User: What surface of the target does this binder cover?

Model: The target is a KfrA N-terminal DNA-binding domain-containing protein from Catenovulum agarivorans, possibly just one domain of it. The starting design, a helical minibinder of 64 residues, covers a partly hydrophobic patch edged by basic side chains and touches the long C-terminal helix. All structures and binding effects here are predicted by a model, not measured in a laboratory.

User: These are the sequences.

Target: MSNIEQAIQSALNTICELHQQNKNISVASVKNHNPLPLPLPAITRAITAFKENPQSYLDTWQENHQSDTVVEIPPVNNTNKALEQRVSQLEQQVAELQKVLAQLQNKAS

Starting binder: SSSSDDDADDLELRMLKMIIKVTDILKDNDQDLLDEILNFDGDDDAFYAFVIDIAKKYLDKINS

This is the structural model for those sequences.
Amino acid sequence: MSNIEQAIQSALNTICELHQQNKNISVASVKNHNPLPLPLPAITRAITAFKENPQSYLDTWQENHQSDTVVEIPPVNNTNKALEQRVSQLEQQVAELQKVLAQLQNKAS
Amino acid sequence: SSSSDDDADDLELRMLKMIIKVTDILKDNDQDLLDEILNFDGDDDAFYAFVIDIAKKYLDKINS
Repeated sequence: MSNIEQAIQSALNTICELHQQNKNISVASVKNHNPLPLPLPAITRAITAFKENPQSYLDTWQENHQSDTVVEIPPVNNTNKALEQRVSQLEQQVAELQKVLAQLQNKAS
Repeated sequence: SSSSDDDADDLELRMLKMIIKVTDILKDNDQDLLDEILNFDGDDDAFYAFVIDIAKKYLDKINS
């Protein structure tokens, strides 16, 4: 199983746990309740997939608990320089994405 | 220069929320572009840029 697929399973596990607790499934709740820093593509795929067919993933999640499968993603231990670069890129990308998303929603309507 | 590490985490969450909104829009309107996002295999920096490019590509498509 690739690292990205392991991350997707970890995110789906968190989503299923939130669902069992009757909590709202959101980006913030998945990220806050997951014990590991997950790649954004994995969180995106997990949330999108779960929204499409929640029961299918809840069934799979219960099977994984019975299998006692441990999925562990090593933490990314970046230097402060890499973190500053990532923060700057995230700030720029969020601003650009917000602009594009607003235009996309207007055009799609 | 940022005085708060919480801003870094909050910024990443804001990015992810925007990415999810883009995928929701494409899910109803252009599944080919959605599949490109969902099948992306790269690091987070490349992913952010890719989603932005896909959203702009879709905008150009519907504007033409």

Each candidate edits the best binder so far, the incumbent. With Arg14Tyr and Leu38Met, what would you anticipate for binding?

Model: A predicted improvement, so both are kept. Arg14 has no steady partner, whereas Tyr14 lies against the target's Val94 and hydrogen-bonds to Gln98. Residue 38 moves from the target's Arg45 and Thr48 to Ile4 and Pro41. The whole pose shifts, and neither edit can be credited alone.

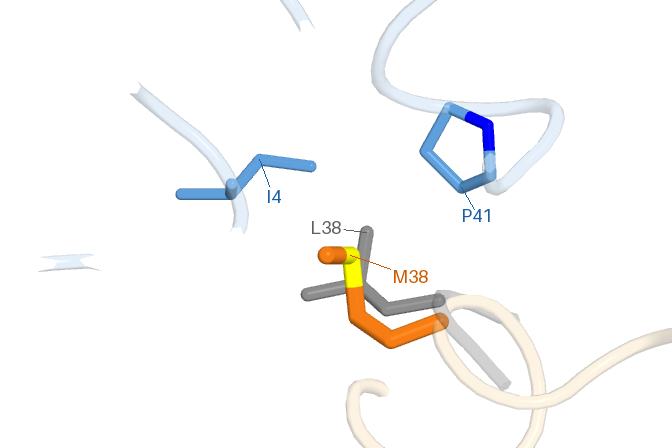
Leu38Met by Ile4 and Pro41, with the earlier binder overlaid on the candidate's pose, the old side chain gray, the new one orange and target residues blue. Dashes in these pictures mark polar contacts in a single prediction; a bond that most other predictions lack is treated as absent in the text.

User: Would a candidate with Ser4Thr and Tyr48Glu be preferred over the incumbent?

Model: No, the incumbent is predicted to bind far better. Ser4 only grazes the target, while Tyr48 rests on its Leu90 and Gln93. An acid may suit that leucine poorly, but the candidate has no reliable pose to inspect.

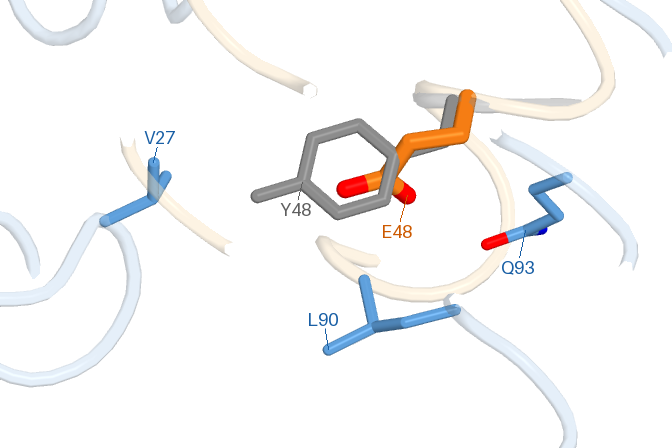
Tyr48Glu near the target's Val27, Leu90 and Gln93, overlaid on the earlier pose.

User: Do Ile20Phe and Leu59Thr make a better or a worse binder?

Model: A worse one, as modelled. Phe20 trades the target's Thr48 for Pro41, the smaller, polar Thr59 loses Leu104, and the binder's Asp24 loses its salt bridge to Arg45. Either edit could be responsible.

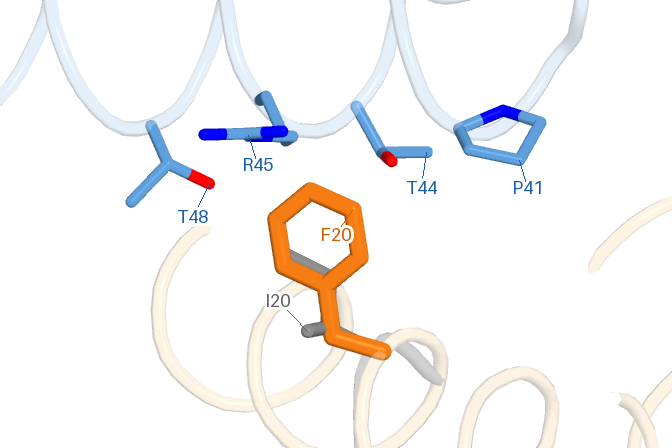
Ile20Phe with the target's Pro41, Thr44, Arg45 and Thr48.

User: Is the effect of Ser4Lys and Asp44Met on affinity positive, negative or null?

Model: Strongly negative in the prediction. The incumbent's Asp44 sits against the target's Val27 and hydrogen-bonds to the Ala28 backbone, which methionine's side chain cannot replicate. No dependable pose emerges, however, and Lys4 may equally be the cause.

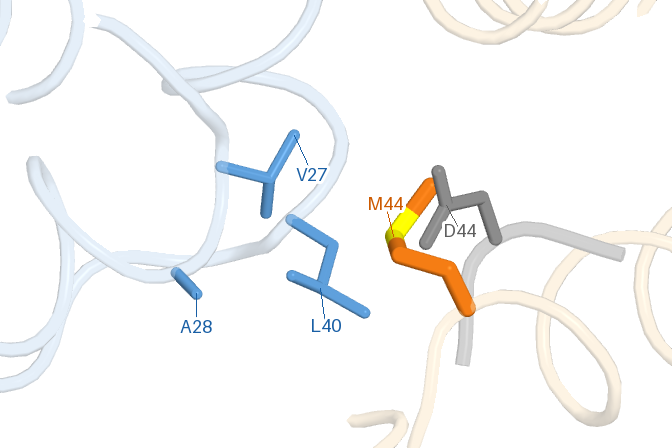
Asp44Met near the target's Val27, Ala28 and Leu40.

User: With Thr23Met and Tyr48Gly, should we expect the binder to improve?

Model: Yes, improvement is expected, and both carry forward. Thr23 only brushes the target's Arg45, while the longer Met23 packs against it and Pro41. Gly48 gives up the tyrosine's packing, but the binder's Glu12 gains Leu90 and a hydrogen bond to the Val27 backbone, and Asp9 pairs with Arg86. Removing the ring may let the first helix settle closer.

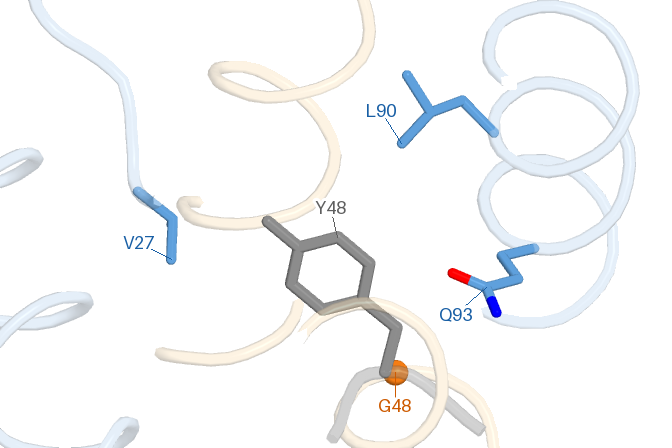
Tyr48Gly with the target's Val27, Leu90 and Gln93.

User: What do Leu11Tyr and Val22Leu do to affinity?

Model: They lower predicted affinity sharply. Tyr11 adds the target's Val87 to Leu90 and Glu91, and residue 22 switches from Leu104 to Leu101. The recent gains at the binder's Asp9 and Glu12 vanish, suggesting that extra bulk displaces the helix.

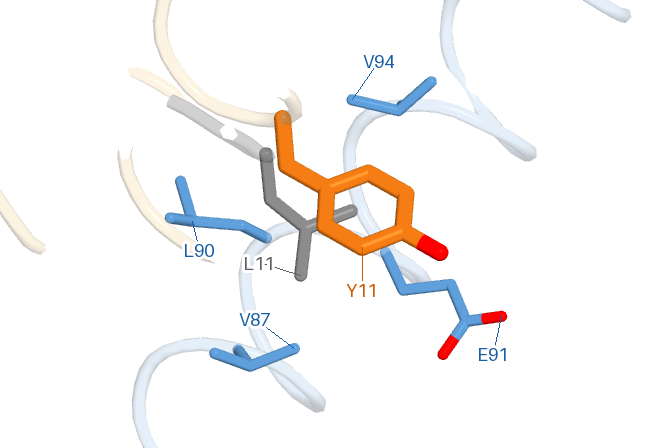
Leu11Tyr among the target's Val87, Leu90, Glu91 and Val94.

User: What would you anticipate from Met18Ile and Ala55Ile?

Model: A large predicted decline. Met18 spans the target's Val94, Leu97, Gln98 and Leu101, while the shorter, branched Ile18 reaches only the two leucines. Ile55 adds Leu104 to Val100. Lost reach is a plausible cause, though crowding at 55 is possible too.

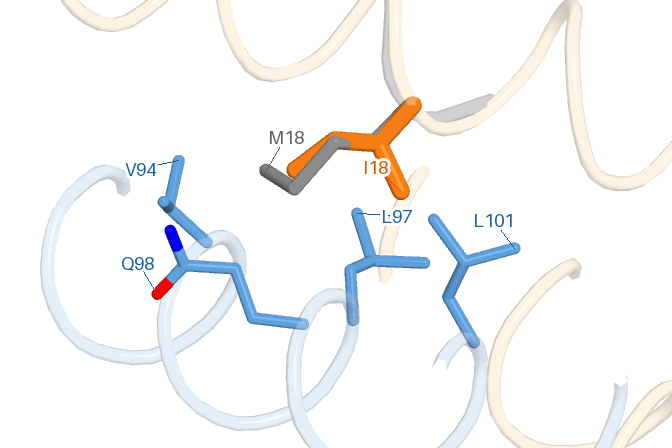
Met18Ile with the target's Val94, Leu97, Gln98 and Leu101.

User: Would Phe40Arg with Ile52Val be preferred?

Model: No, the incumbent is predicted to bind better. Val52 keeps the target's Glu96 and Leu97 and adds Val100. In the binder's loop, Arg40 scarcely meets the target's Leu40, which Phe40 covers. Losing that hydrophobic contact may explain the decline, though the Asp9 salt bridge also goes.

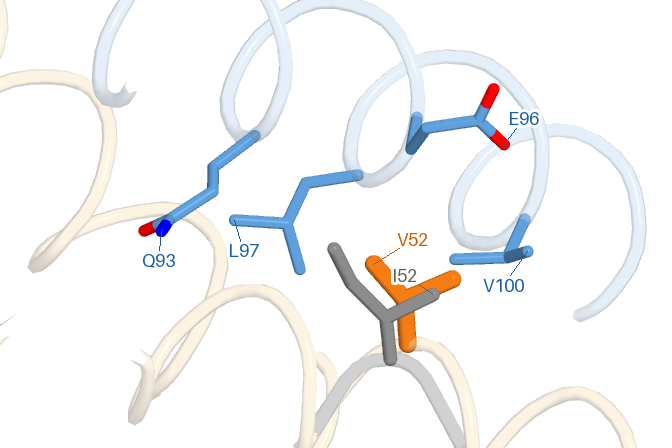
Ile52Val with the target's Gln93, Glu96, Leu97 and Val100.

User: Does Asp5Glu alone make it better or worse?

Model: Neither; predicted binding stays comparable, and the incumbent stands. Asp5 skims the target's Asn78 and Leu83. The longer glutamate hydrogen-bonds to the first and leans on the second, without evident benefit.

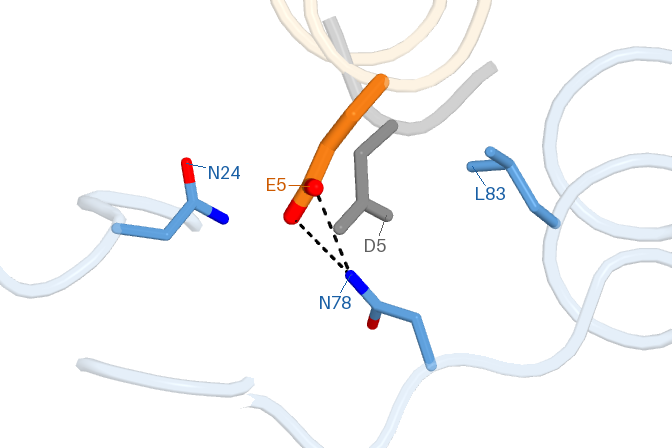
Asp5Glu near the target's Asn24, Asn78 and Leu83.

User: Are Asp44Ala and Gly48Arg positive, negative or null for affinity?

Model: Positive, by prediction, and this becomes the incumbent. Ala44 keeps the target's Val27 but gives up a salt bridge to Lys31. Arg48 fills the space glycine leaves, lying along Leu90 and hydrogen-bonding to Gln93. That may outweigh its nearness to the target's positive Arg86, although the two edits' shares are unknown.

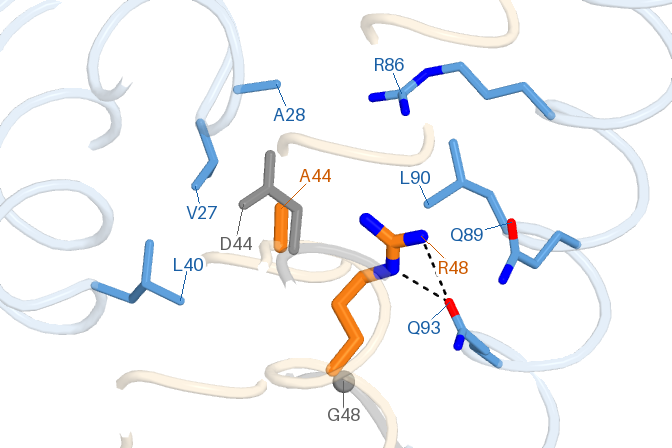
Asp44Ala and Gly48Arg with the target's Val27, Ala28, Leu40, Arg86, Gln89, Leu90 and Gln93.

User: Should we expect improvement from Met15Val and Ile37Tyr?

Model: No, expect a steep decline. Met15 packs against the target's Gln93, Val94 and Leu97, which the short valine hardly reaches. Tyr37 makes firmer contact with Pro41 than isoleucine does, but the binder's Glu12 loses Ser26 and the Val27 backbone. A cavity at 15 is one plausible cause.

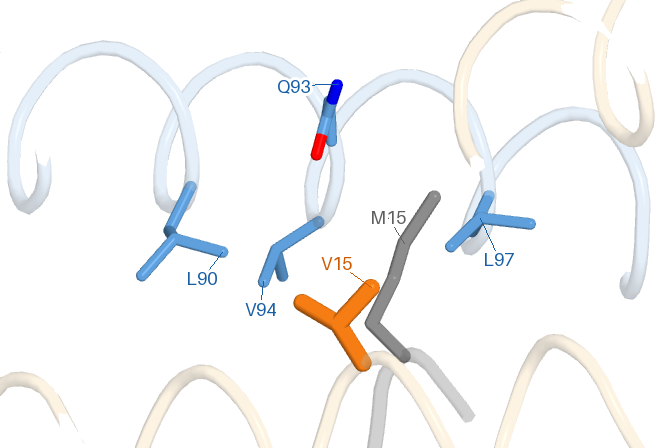
Met15Val with the target's Leu90, Gln93, Val94 and Leu97.

User: What does Ile20Val do?

Model: Nothing meaningful; predicted affinity holds steady, and Ile20 stays. Both side chains touch the target's Thr44, Arg45 and Thr48, so the extra carbon seems dispensable.

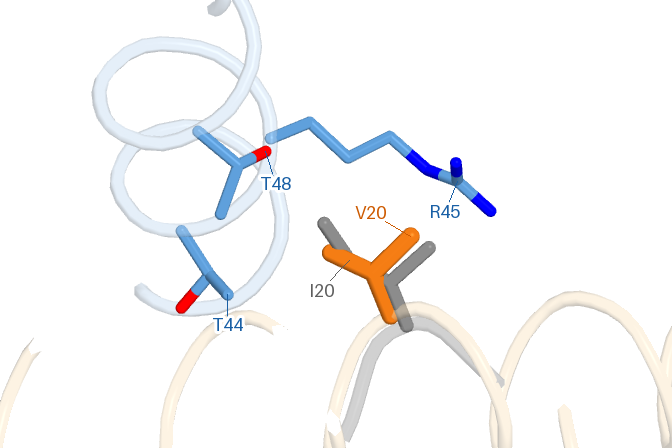
Ile20Val with the target's Thr44, Arg45 and Thr48.

User: What would you anticipate from Met15Lys?

Model: A large drop in predicted binding. Lysine has the length to reach the target's Leu90 and Leu97 and hydrogen-bonds to Gln93, but loses Val94. The binder's Glu12 also loses Ser26, Val27 and its salt bridge to Arg86. This single edit suggests that the hydrophobic site takes a charge badly.

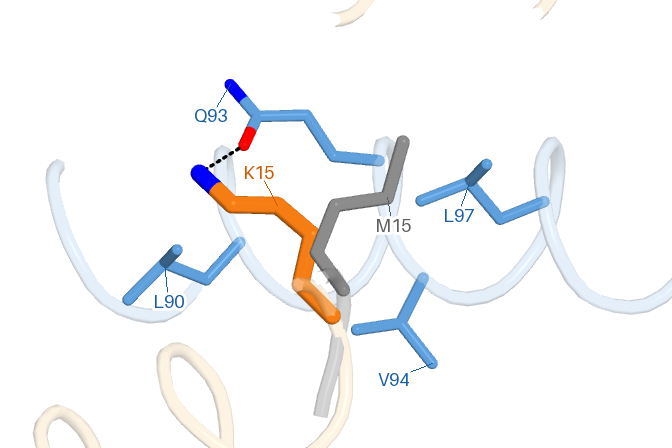
Met15Lys with the target's Leu90, Gln93, Val94 and Leu97.

User: Would Asp43Ser with Arg48Phe be preferred?

Model: No; neither design is predicted to bind better, so the incumbent remains. Residue 43 only brushes the target's Leu40 either way. Phe48 keeps Leu90 and Gln93, adds Val27 and removes the like charge near Arg86, perhaps offsetting the lost hydrogen bond.

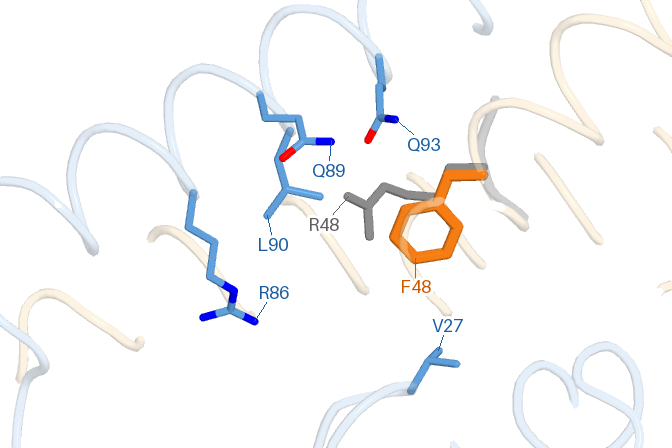
Arg48Phe with the target's Val27, Arg86, Gln89, Leu90 and Gln93.

User: Does Met23Ile make a better or a worse binder?

Model: A much worse one, as computed. Both residues touch the target's Pro41, and the binder's Glu12 loses its hydrogen bond to the Val27 backbone. Branching may disturb how the helix sits, but the contacts hardly explain so large a drop.

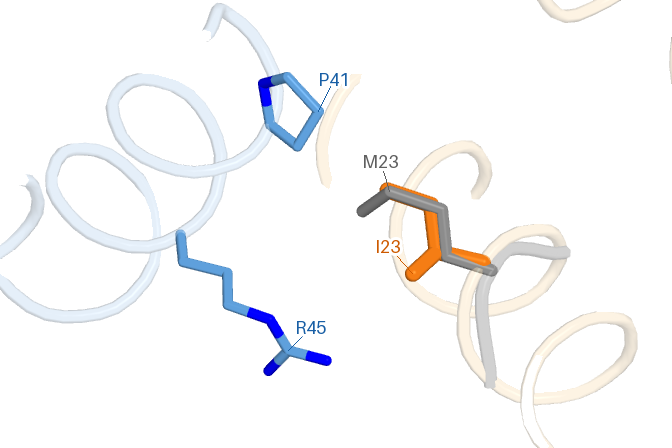
Met23Ile with the target's Pro41 and Arg45.

User: On the present incumbent, is Asp5Glu positive, negative or null?

Model: Positive in this prediction, and it is kept. Glu5 packs against the target's Leu83, which Asp5 only grazes. The same edit is neutral before Ala44 and Arg48 arrive, so its value may depend on context; the contacts do not show why.

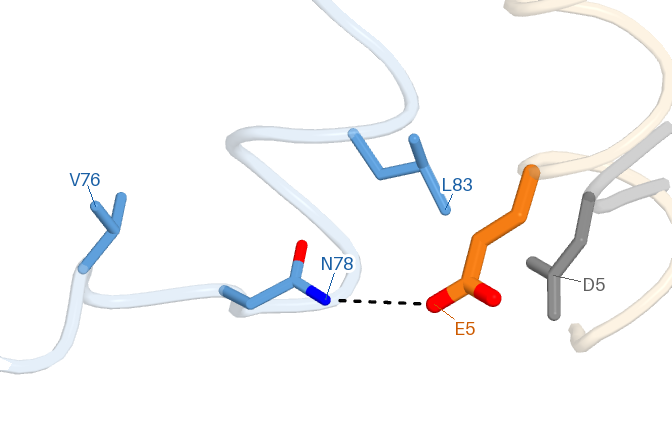
Asp5Glu near the target's Val76, Asn78 and Leu83.

User: Should we expect Leu13Tyr to improve the binder?

Model: No, expect no meaningful change, and Leu13 stays. Tyrosine keeps the target's Lys51 and adds Thr48, but covering more of this polar edge seems to bring little.

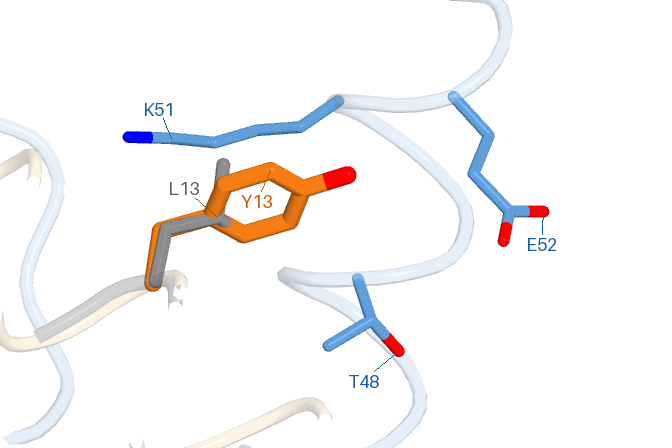
Leu13Tyr with the target's Thr48, Lys51 and Glu52.

User: What does Phe47Tyr do to affinity?

Model: Predicted affinity holds steady, so Phe47 remains. Either ring rests on the target's Leu40 and Pro41. The hydroxyl adds a hydrogen bond to Thr44, which may only repay the cost of shedding water.

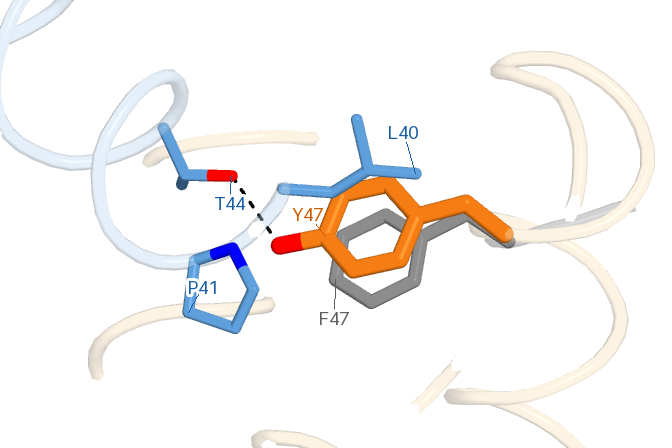
Phe47Tyr with the target's Leu40, Pro41 and Thr44.

User: What would you anticipate from Glu5Leu and Asp43Glu?

Model: A predicted decline, so neither is adopted. Leu5 touches the target's Leu83 as glutamate does, and residue 43 still only skims Leu40. These contacts leave the loss unexplained.

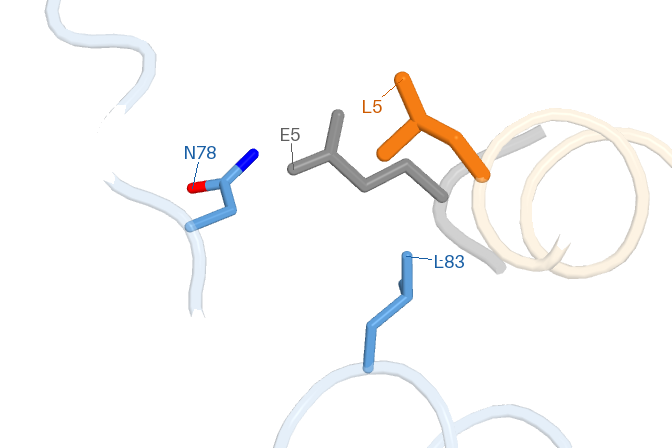
Glu5Leu near the target's Asn78 and Leu83.

User: Which design is best overall, and what does this target want?

Model: The best carries Asp5Glu, Arg14Tyr, Thr23Met, Leu38Met, Asp44Ala and Tyr48Arg. It is predicted to bind far better than the start, with a confidently modelled interface.

Final binder: SSSSEDDADDLELYMLKMIIKVMDILKDNDQDLLDEIMNFDGDADAFRAFVIDIAKKYLDKINS

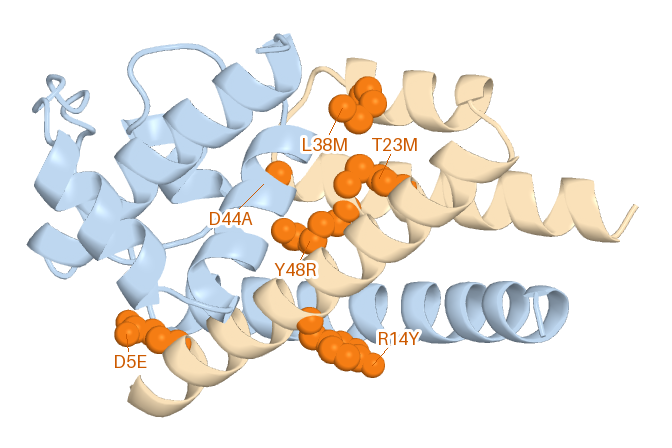
The final complex, with the target pale blue, the binder pale orange and side chains that differ from the start as orange spheres.

The predictions favor covering two target surfaces together. Along the long helix, from Leu90 to Leu104, they favor long, uncharged side chains at binder positions 15 and 18, flanked by Leu11, Tyr14 and Leu59. On the patch around the target's Leu40, Pro41 and Thr44, they favor methionine at binder positions 23 and 38, rings at 40 and 47, and isoleucine or valine at 20. Many of these preferences come from paired edits and remain tentative.

Binder acids complete the interface: Glu12 engages the target's Arg86 and Val27 backbone, Asp24 pairs with Arg45, and Glu5 reaches Leu83. With alanine at 44, position 48 accepts arginine or phenylalanine.

The predictions most clearly disfavor lysine at 15 and isoleucine at 23. Short, branched residues at 15 or 18, an acid at 48, changes at 4 and added bulk at 11 or 22 are also suspect. Extra contacts alone often bring no predicted gain, and several of the largest declines coincide with Glu12 losing its hold on the target.